The surface that this binder covered, on the phosphohistidine phosphatase SixA from Moritella, was mostly one helix and the loops nearby. Acidic side chains lay along it, interspersed with aromatic and small nonpolar ones, and our 68-residue minibinder set two helices against them.

The target had this sequence: MKIYIMRHGQAGLYASSDAERELTGTGRQQSADMASWLSAIEPTLDCVLHSPYVRAAQTWQVIGNFFTVNKVQVCEDITPDGDAEFIADYIRALVAEYNYETILLVSHLPVVSYLTAALTNGKHMPAFATSAIACLELNENDCQLKWLETSQSIS

The binder started from this one: MKKKFKSYNEAYNYFAQELRREAVEEIVKLLREGDEDAIEEIKKVHARYRKIIKKLAREEMAKQELKQ

Backbone model:
Amino acid sequence: MKIYIMRHGQAGLYASSDAERELTGTGRQQSADMASWLSAIEPTLDCVLHSPYVRAAQTWQVIGNFFTVNKVQVCEDITPDGDAEFIADYIRALVAEYNYETILLVSHLPVVSYLTAALTNGKHMPAFATSAIACLELNENDCQLKWLETSQSIS
Amino acid sequence: MKKKFKSYNEAYNYFAQELRREAVEEIVKLLREGDEDAIEEIKKVHARYRKIIKKLAREEMAKQELKQ
Repeated sequence: MKIYIMRHGQAGLYASSDAERELTGTGRQQSADMASWLSAIEPTLDCVLHSPYVRAAQTWQVIGNFFTVNKVQVCEDITPDGDAEFIADYIRALVAEYNYETILLVSHLPVVSYLTAALTNGKHMPAFATSAIACLELNENDCQLKWLETSQSIS
Repeated sequence: MKKKFKSYNEAYNYFAQELRREAVEEIVKLLREGDEDAIEEIKKVHARYRKIIKKLAREEMAKQELKQ
């Protein structure tokens, strides 16, 4: 099965709080480009988790119509201060219980990098550009980083 | 015994792998009962296993230091 880990699109600096920072026009375009590209490879997402932070929710709003989506869940544990090890165990349990073939997460630095490390047993901790997507393949207990792409690298 | 682990993080990841099946099985049971509504109980299970993993990793690194 496939786990897709996405960092939110580029966000502006002006907001009432960090959680309220919104996507820029560039951030929306980056996200749309990534979703157009990914949906050609993966047209169906069984489960989507996104952070409640505005920039992550907006990233999901931009990209959601590119896919056939079975379930969307707002996940408090993938905010910037989220617990990546908890999320790794939670994902493994979701896959085991519901037999999901695809999961997408929309989250933030540093959580996206730490989650990649937690799923790959510490083997990979890549940096993520805004709107970057990592693809991990989970086969039973073995999880491998297959690729990491950005709006620049897919062009 | 020679060093088994190069760092605390390497030891931590080893014990996390060793306990992963048991931790995930407990979380699966909670998902069956309450789905997303069980998330706070699921966090408690994860926190308990994290404490165990940290303890095992710290104890192993301490043993390796005493044998240097």

Every structure and effect here was computed, with each outcome decided by a model's assessment of the interface and no assay involved. Each step changed the binder, starting from the best design so far, which I will call the parent.

We began with threonine in place of Arg20 and tryptophan in place of Val24, both in the first helix. The arginine had lain against the target's Arg92 and hydrogen-bonded to Asn121, while the valine touched Arg92 and Ala93. Against the parent, the pair was predicted to leave a far poorer binder. The model could not place it reliably. Tryptophan may have been too bulky, but the loss of arginine could also have mattered.

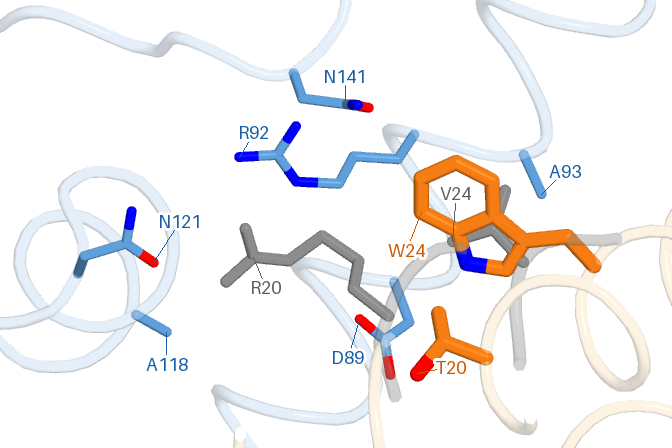
Threonine in place of Arg20 and tryptophan in place of Val24 near the target's Arg92, Ala93 and Asn121, with old side chains gray, new ones orange and target residues blue. Here and below, any dashes link polar atoms that lie close in one sampled model; some don't hold up in repeat predictions, and the text doesn't count them.

Next came phenylalanine in place of Val24 and isoleucine in place of Val28, which had rested on the target's Ala93 and Glu97. In silico, affinity declined relative to the parent. The ring added a contact with Ala96, but the isoleucine lost Glu97, and the binder's Gln17 let go of Asn121. Perhaps the extra bulk shifted the helix.

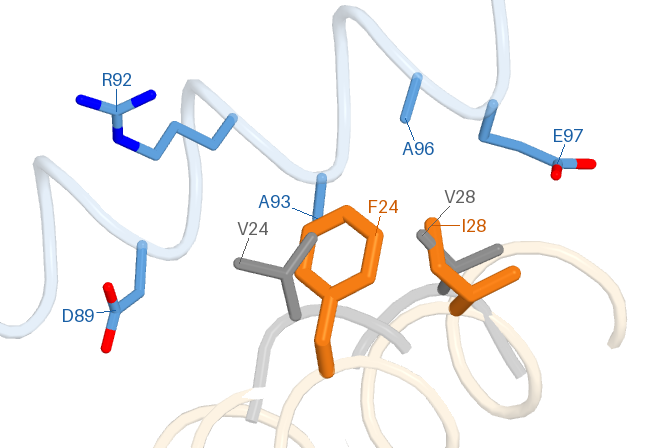
Phenylalanine in place of Val24 and isoleucine in place of Val28, with the target's Arg92, Ala93, Ala96 and Glu97.

The third step put threonine in place of Val24, over the target's Arg92 and Ala93, and proline in place of Glu36, a loop residue that had paired with the target's Lys71 and touched Gln73. The binder ended up with better predicted binding and became the parent. Yet threonine only grazed the target, proline made no lasting contact, and the binder's Asp35 lost its hydrogen bond to Tyr98. Those contacts did not explain the gain, although proline might have stiffened the loop.

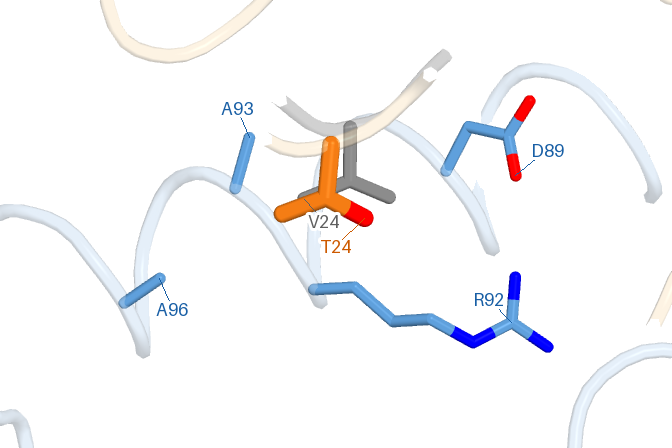
Threonine in place of Val24, with the target's Asp89, Arg92, Ala93 and Ala96.

We then tried lysine in place of Ala23, a first-helix residue with no persistent target contact. This was predicted to make a better binder than the parent, and it was carried forward. The lysine lay against the target's Asp89 and formed a salt bridge with it, apparently reaching a partner that alanine was too short to use.

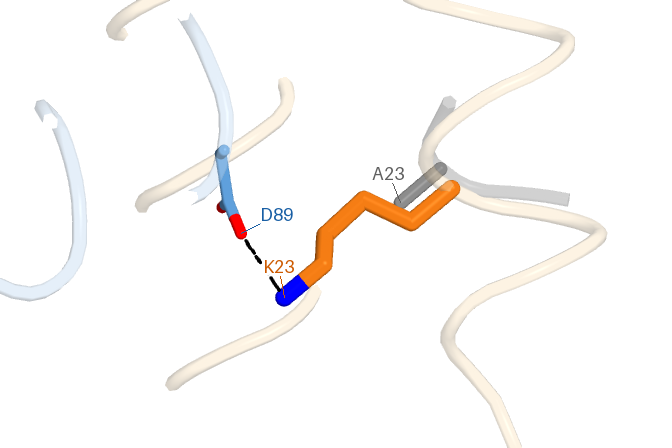
Lysine in place of Ala23, beside the target's Asp89.

The next step combined lysine in place of Arg20, the neighbor of the target's Arg92 and Asn121, with serine in place of Arg50, which had bridged from the second helix to Asp83 and Glu85. Computed affinity fell far below the parent's. Lysine stayed near the positive Arg92 but lost the hydrogen bond to Asn121, and serine kept neither salt bridge. Leaving that acidic patch without its arginine was a plausible cause, though the two changes were never separated.

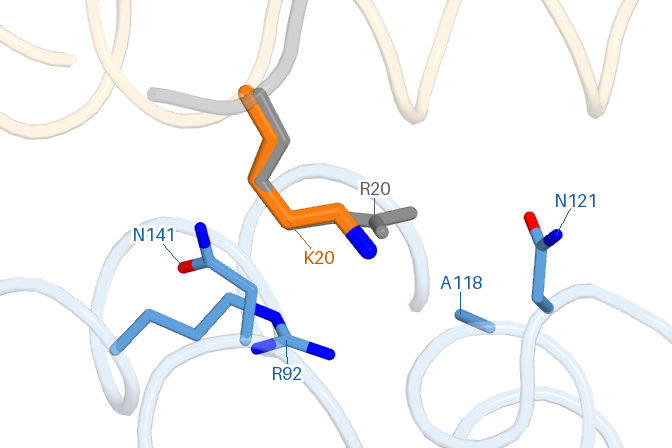
Lysine in place of Arg20, with the target's Arg92, Ala118, Asn121 and Asn141.

Then came proline in place of Val28, which sat on the target's Ala93 and Glu97, and glycine in place of Ile42, which sat on Phe86 and Tyr90. The binder ended up binding much worse in the prediction, with no trustworthy arrangement on the target. Both residues tend to destabilize helices, and glycine also removed a nonpolar side chain, so either could have done the damage.

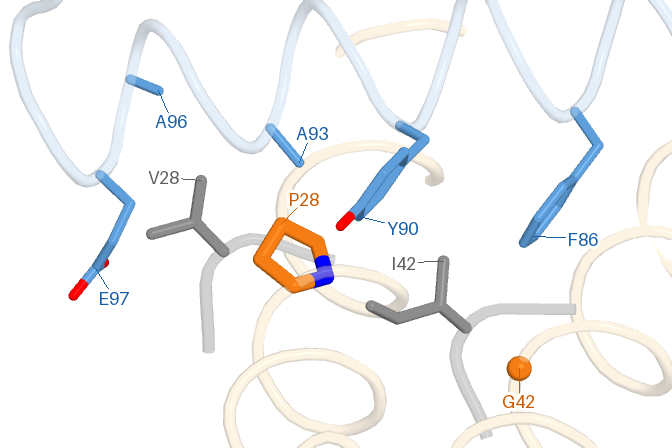
Proline in place of Val28 and glycine in place of Ile42, with the target's Phe86, Tyr90, Ala93 and Glu97.

The seventh step was valine in place of Ile27, a first-helix residue resting on the target's Ala93. Against the parent, it was predicted to leave a far poorer binder. Valine still touched Ala93, so the contacts alone offered no explanation. One inference was that, opposite so small a residue, the binder needed isoleucine's extra carbon to fill the space.

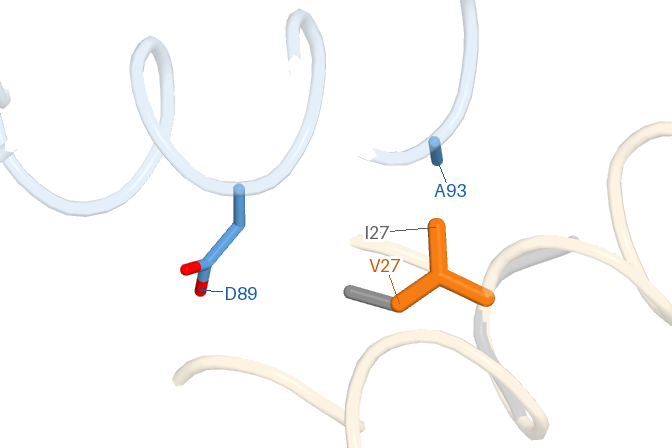
Valine in place of Ile27, with the target's Asp89 and Ala93.

We next put asparagine in place of Lys23, the salt-bridge partner of the target's Asp89. In silico, affinity was on par with the parent's, and lysine stayed. Asparagine hydrogen-bonded to the same aspartate, suggesting that this position benefited from a polar partner for Asp89, whether charged or not.

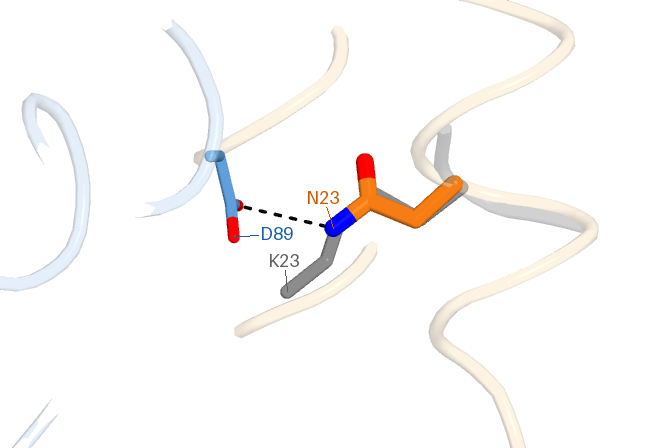
Asparagine in place of Lys23, beside the target's Asp89.

In the second helix, we tried methionine in place of His46, which had nestled against the target's Glu85 and Phe86 and hydrogen-bonded to Asp89. The binder ended up with much weaker predicted binding. Methionine touched Phe86 and Asp89 but lost the hydrogen bond, and the binder's Leu31 slipped off Leu94. Histidine probably suited this mixed spot because its ring could both pack and donate a hydrogen bond.

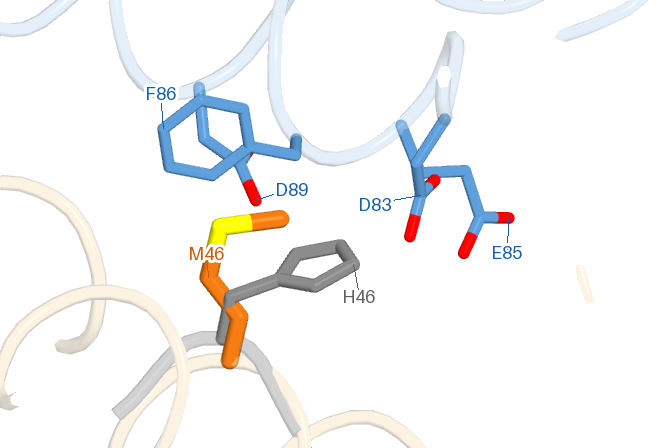
Methionine in place of His46, with the target's Glu85, Phe86 and Asp89.

Another step put methionine in place of Leu31, which lay on the target's Ala93 and Leu94. Predicted binding was essentially unchanged, so the parent stood. Methionine kept both contacts and added Tyr90, and this nonpolar patch seemed to accept either side chain.

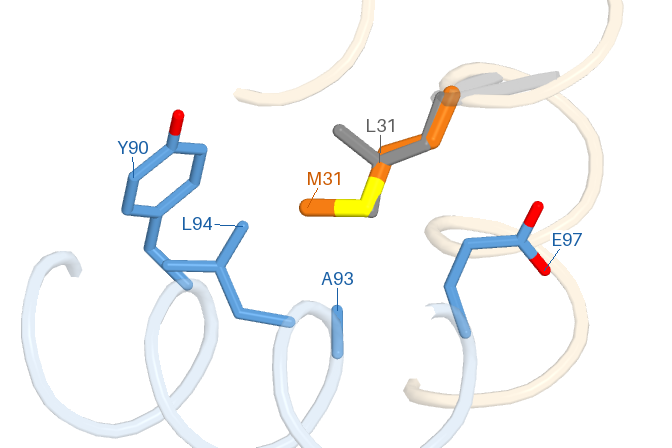
Methionine in place of Leu31, with the target's Tyr90, Ala93 and Leu94.

We then tried lysine in place of Ile27, again opposite the target's Ala93. Modelled affinity dropped steeply from the parent's, and no dependable complex emerged. Burying a charge there was likely costly. Together with the valine result, this pointed to a snug nonpolar site, sensitive to both size and chemistry.

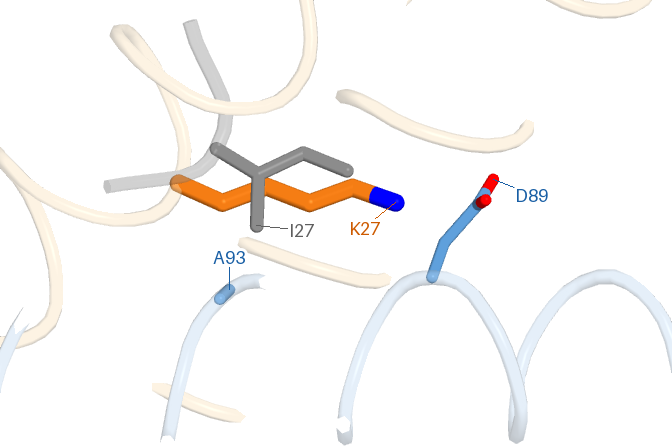
Lysine in place of Ile27, with the target's Asp89 and Ala93.

The twelfth step paired lysine in place of Arg21, which had only brushed the target's Asn141, with valine in place of Ile39, a second-helix residue on Tyr90. The binder was predicted to bind about as well as before, and neither change was kept. Lysine made no regular contact, and valine merely skimmed Asp77 and Phe86, so the original contacts appeared to contribute little.

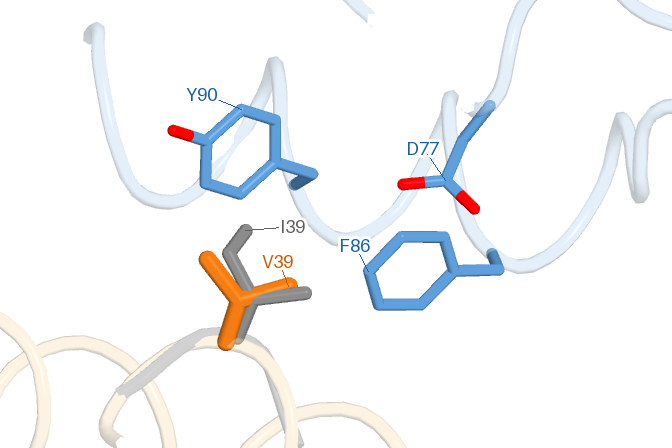
Valine in place of Ile39, with the target's Asp77, Phe86 and Tyr90.

We followed with asparagine in place of Arg20, beside the target's Arg92 and Asn121, and phenylalanine in place of Ile39, on Tyr90. The prediction was an unchanged binder, leaving the parent in place. Phenylalanine retained Tyr90, and asparagine still touched Arg92. Both the asparagine and the binder's Gln17 now hydrogen-bonded to Asn141 rather than Asn121, so one polar network may have substituted for another.

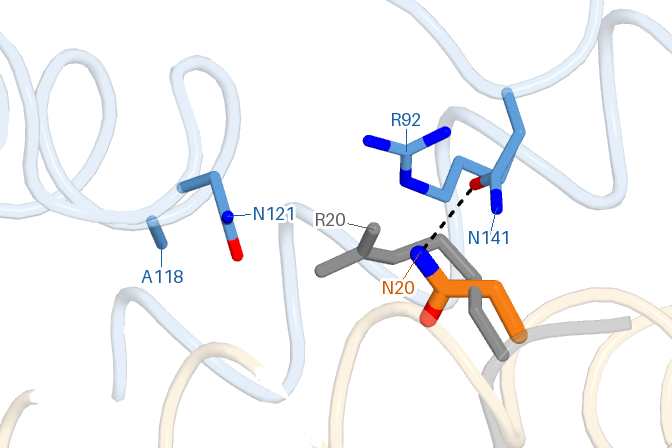
Asparagine in place of Arg20, with the target's Arg92, Asn121 and Asn141.

Next were tryptophan in place of Asn13, which had touched the target's Asn121 from the first helix, and methionine in place of Ile42, on Phe86 and Tyr90. In silico, affinity improved over the parent, and both changes were adopted. Tryptophan spread across Glu85, Ala118, Asn121 and Gly122, methionine kept both aromatic neighbors, and the binder's Leu31 gained Tyr98. The broad ring may have covered more surface, but neither change was tested alone.

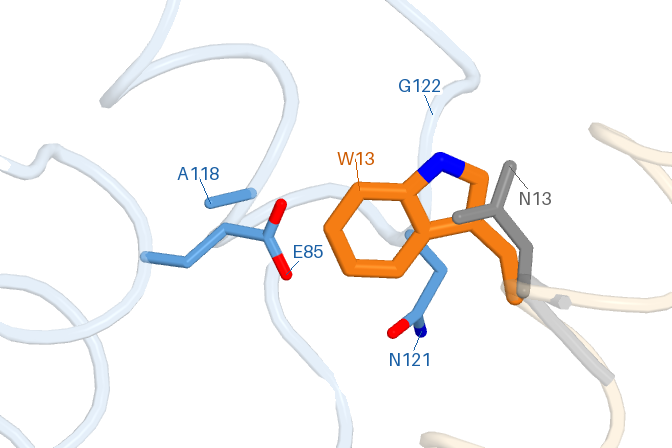
Tryptophan in place of Asn13, with the target's Glu85, Ala118, Asn121 and Gly122.

We also put alanine in place of Lys29, a first-helix residue that did not engage the target. The binder ended up with about the same predicted binding, and the parent was retained. Alanine made no contact either, as one would expect of a position outside the interface.

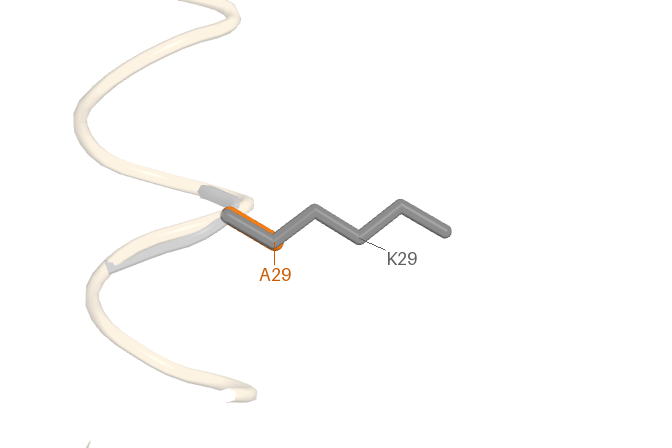
Alanine in place of Lys29, with no target residue close enough to be drawn.

Then came tyrosine in place of Arg20, next to the target's Arg92 and Asn121, and methionine in place of Val28, over Ala93 and Glu97. Against the parent, this was predicted to leave a poorer binder. Tyrosine hydrogen-bonded to Asn121 and the backbone of Ala118, and methionine added Ala96. However, the binder's Gln17 lost its hydrogen bond to Asn121 and its Leu31 lost Tyr98, so the larger groups may have disturbed their neighbors.

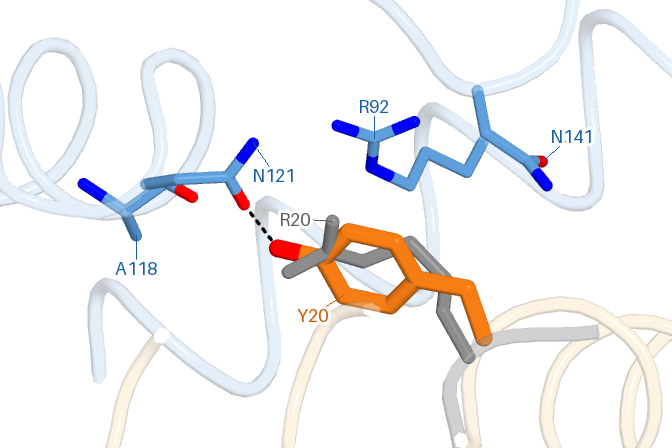
Tyrosine in place of Arg20, with the target's Arg92, Ala118, Asn121 and Asn141.

The best design overall therefore carried Trp13, Lys23, Thr24, Pro36 and Met42. It was predicted to bind far better than the starting design, with a confidently modelled interface.

This was its sequence: MKKKFKSYNEAYWYFAQELRREKTEEIVKLLREGDPDAIEEMKKVHARYRKIIKKLAREEMAKQELKQ

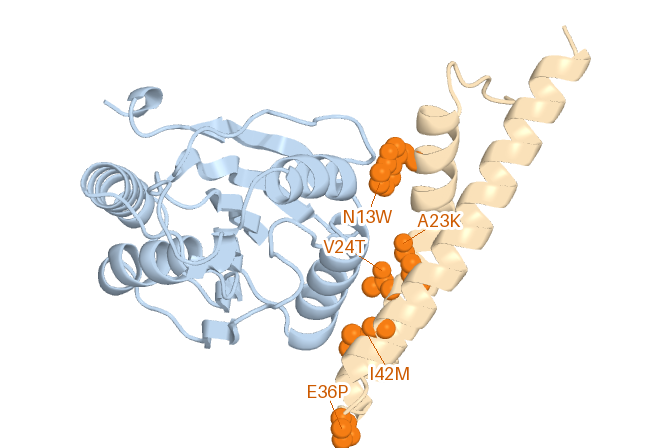
The final complex, with the target pale blue, the binder pale orange and the side chains that differ from the start as orange spheres.

So what did this target want? The clearest predictions favored isoleucine at binder position 27 over the target's Ala93, histidine at 46 between Phe86 and Asp89, and lysine or asparagine at 23 to meet Asp89. Leucine or methionine served at 31, against Ala93 and Leu94.

Less certainly, because these changes came in pairs, they favored arginine at binder position 50 facing the target's Asp83, a large nonpolar residue at 42 on Phe86 and Tyr90, tryptophan at 13 near Ala118 and Gly122, and proline in the loop at 36. Position 20 did best with arginine or asparagine, hydrogen-bonding to the target's Asn121 or Asn141, while 21, 29 and 39 seemed tolerant.

The predictions argued against shortening or charging binder position 27 and against losing the hydrogen bond at 46. More tentatively, they warned against bulk at 24 and 28, and against proline or glycine within the contacting helices.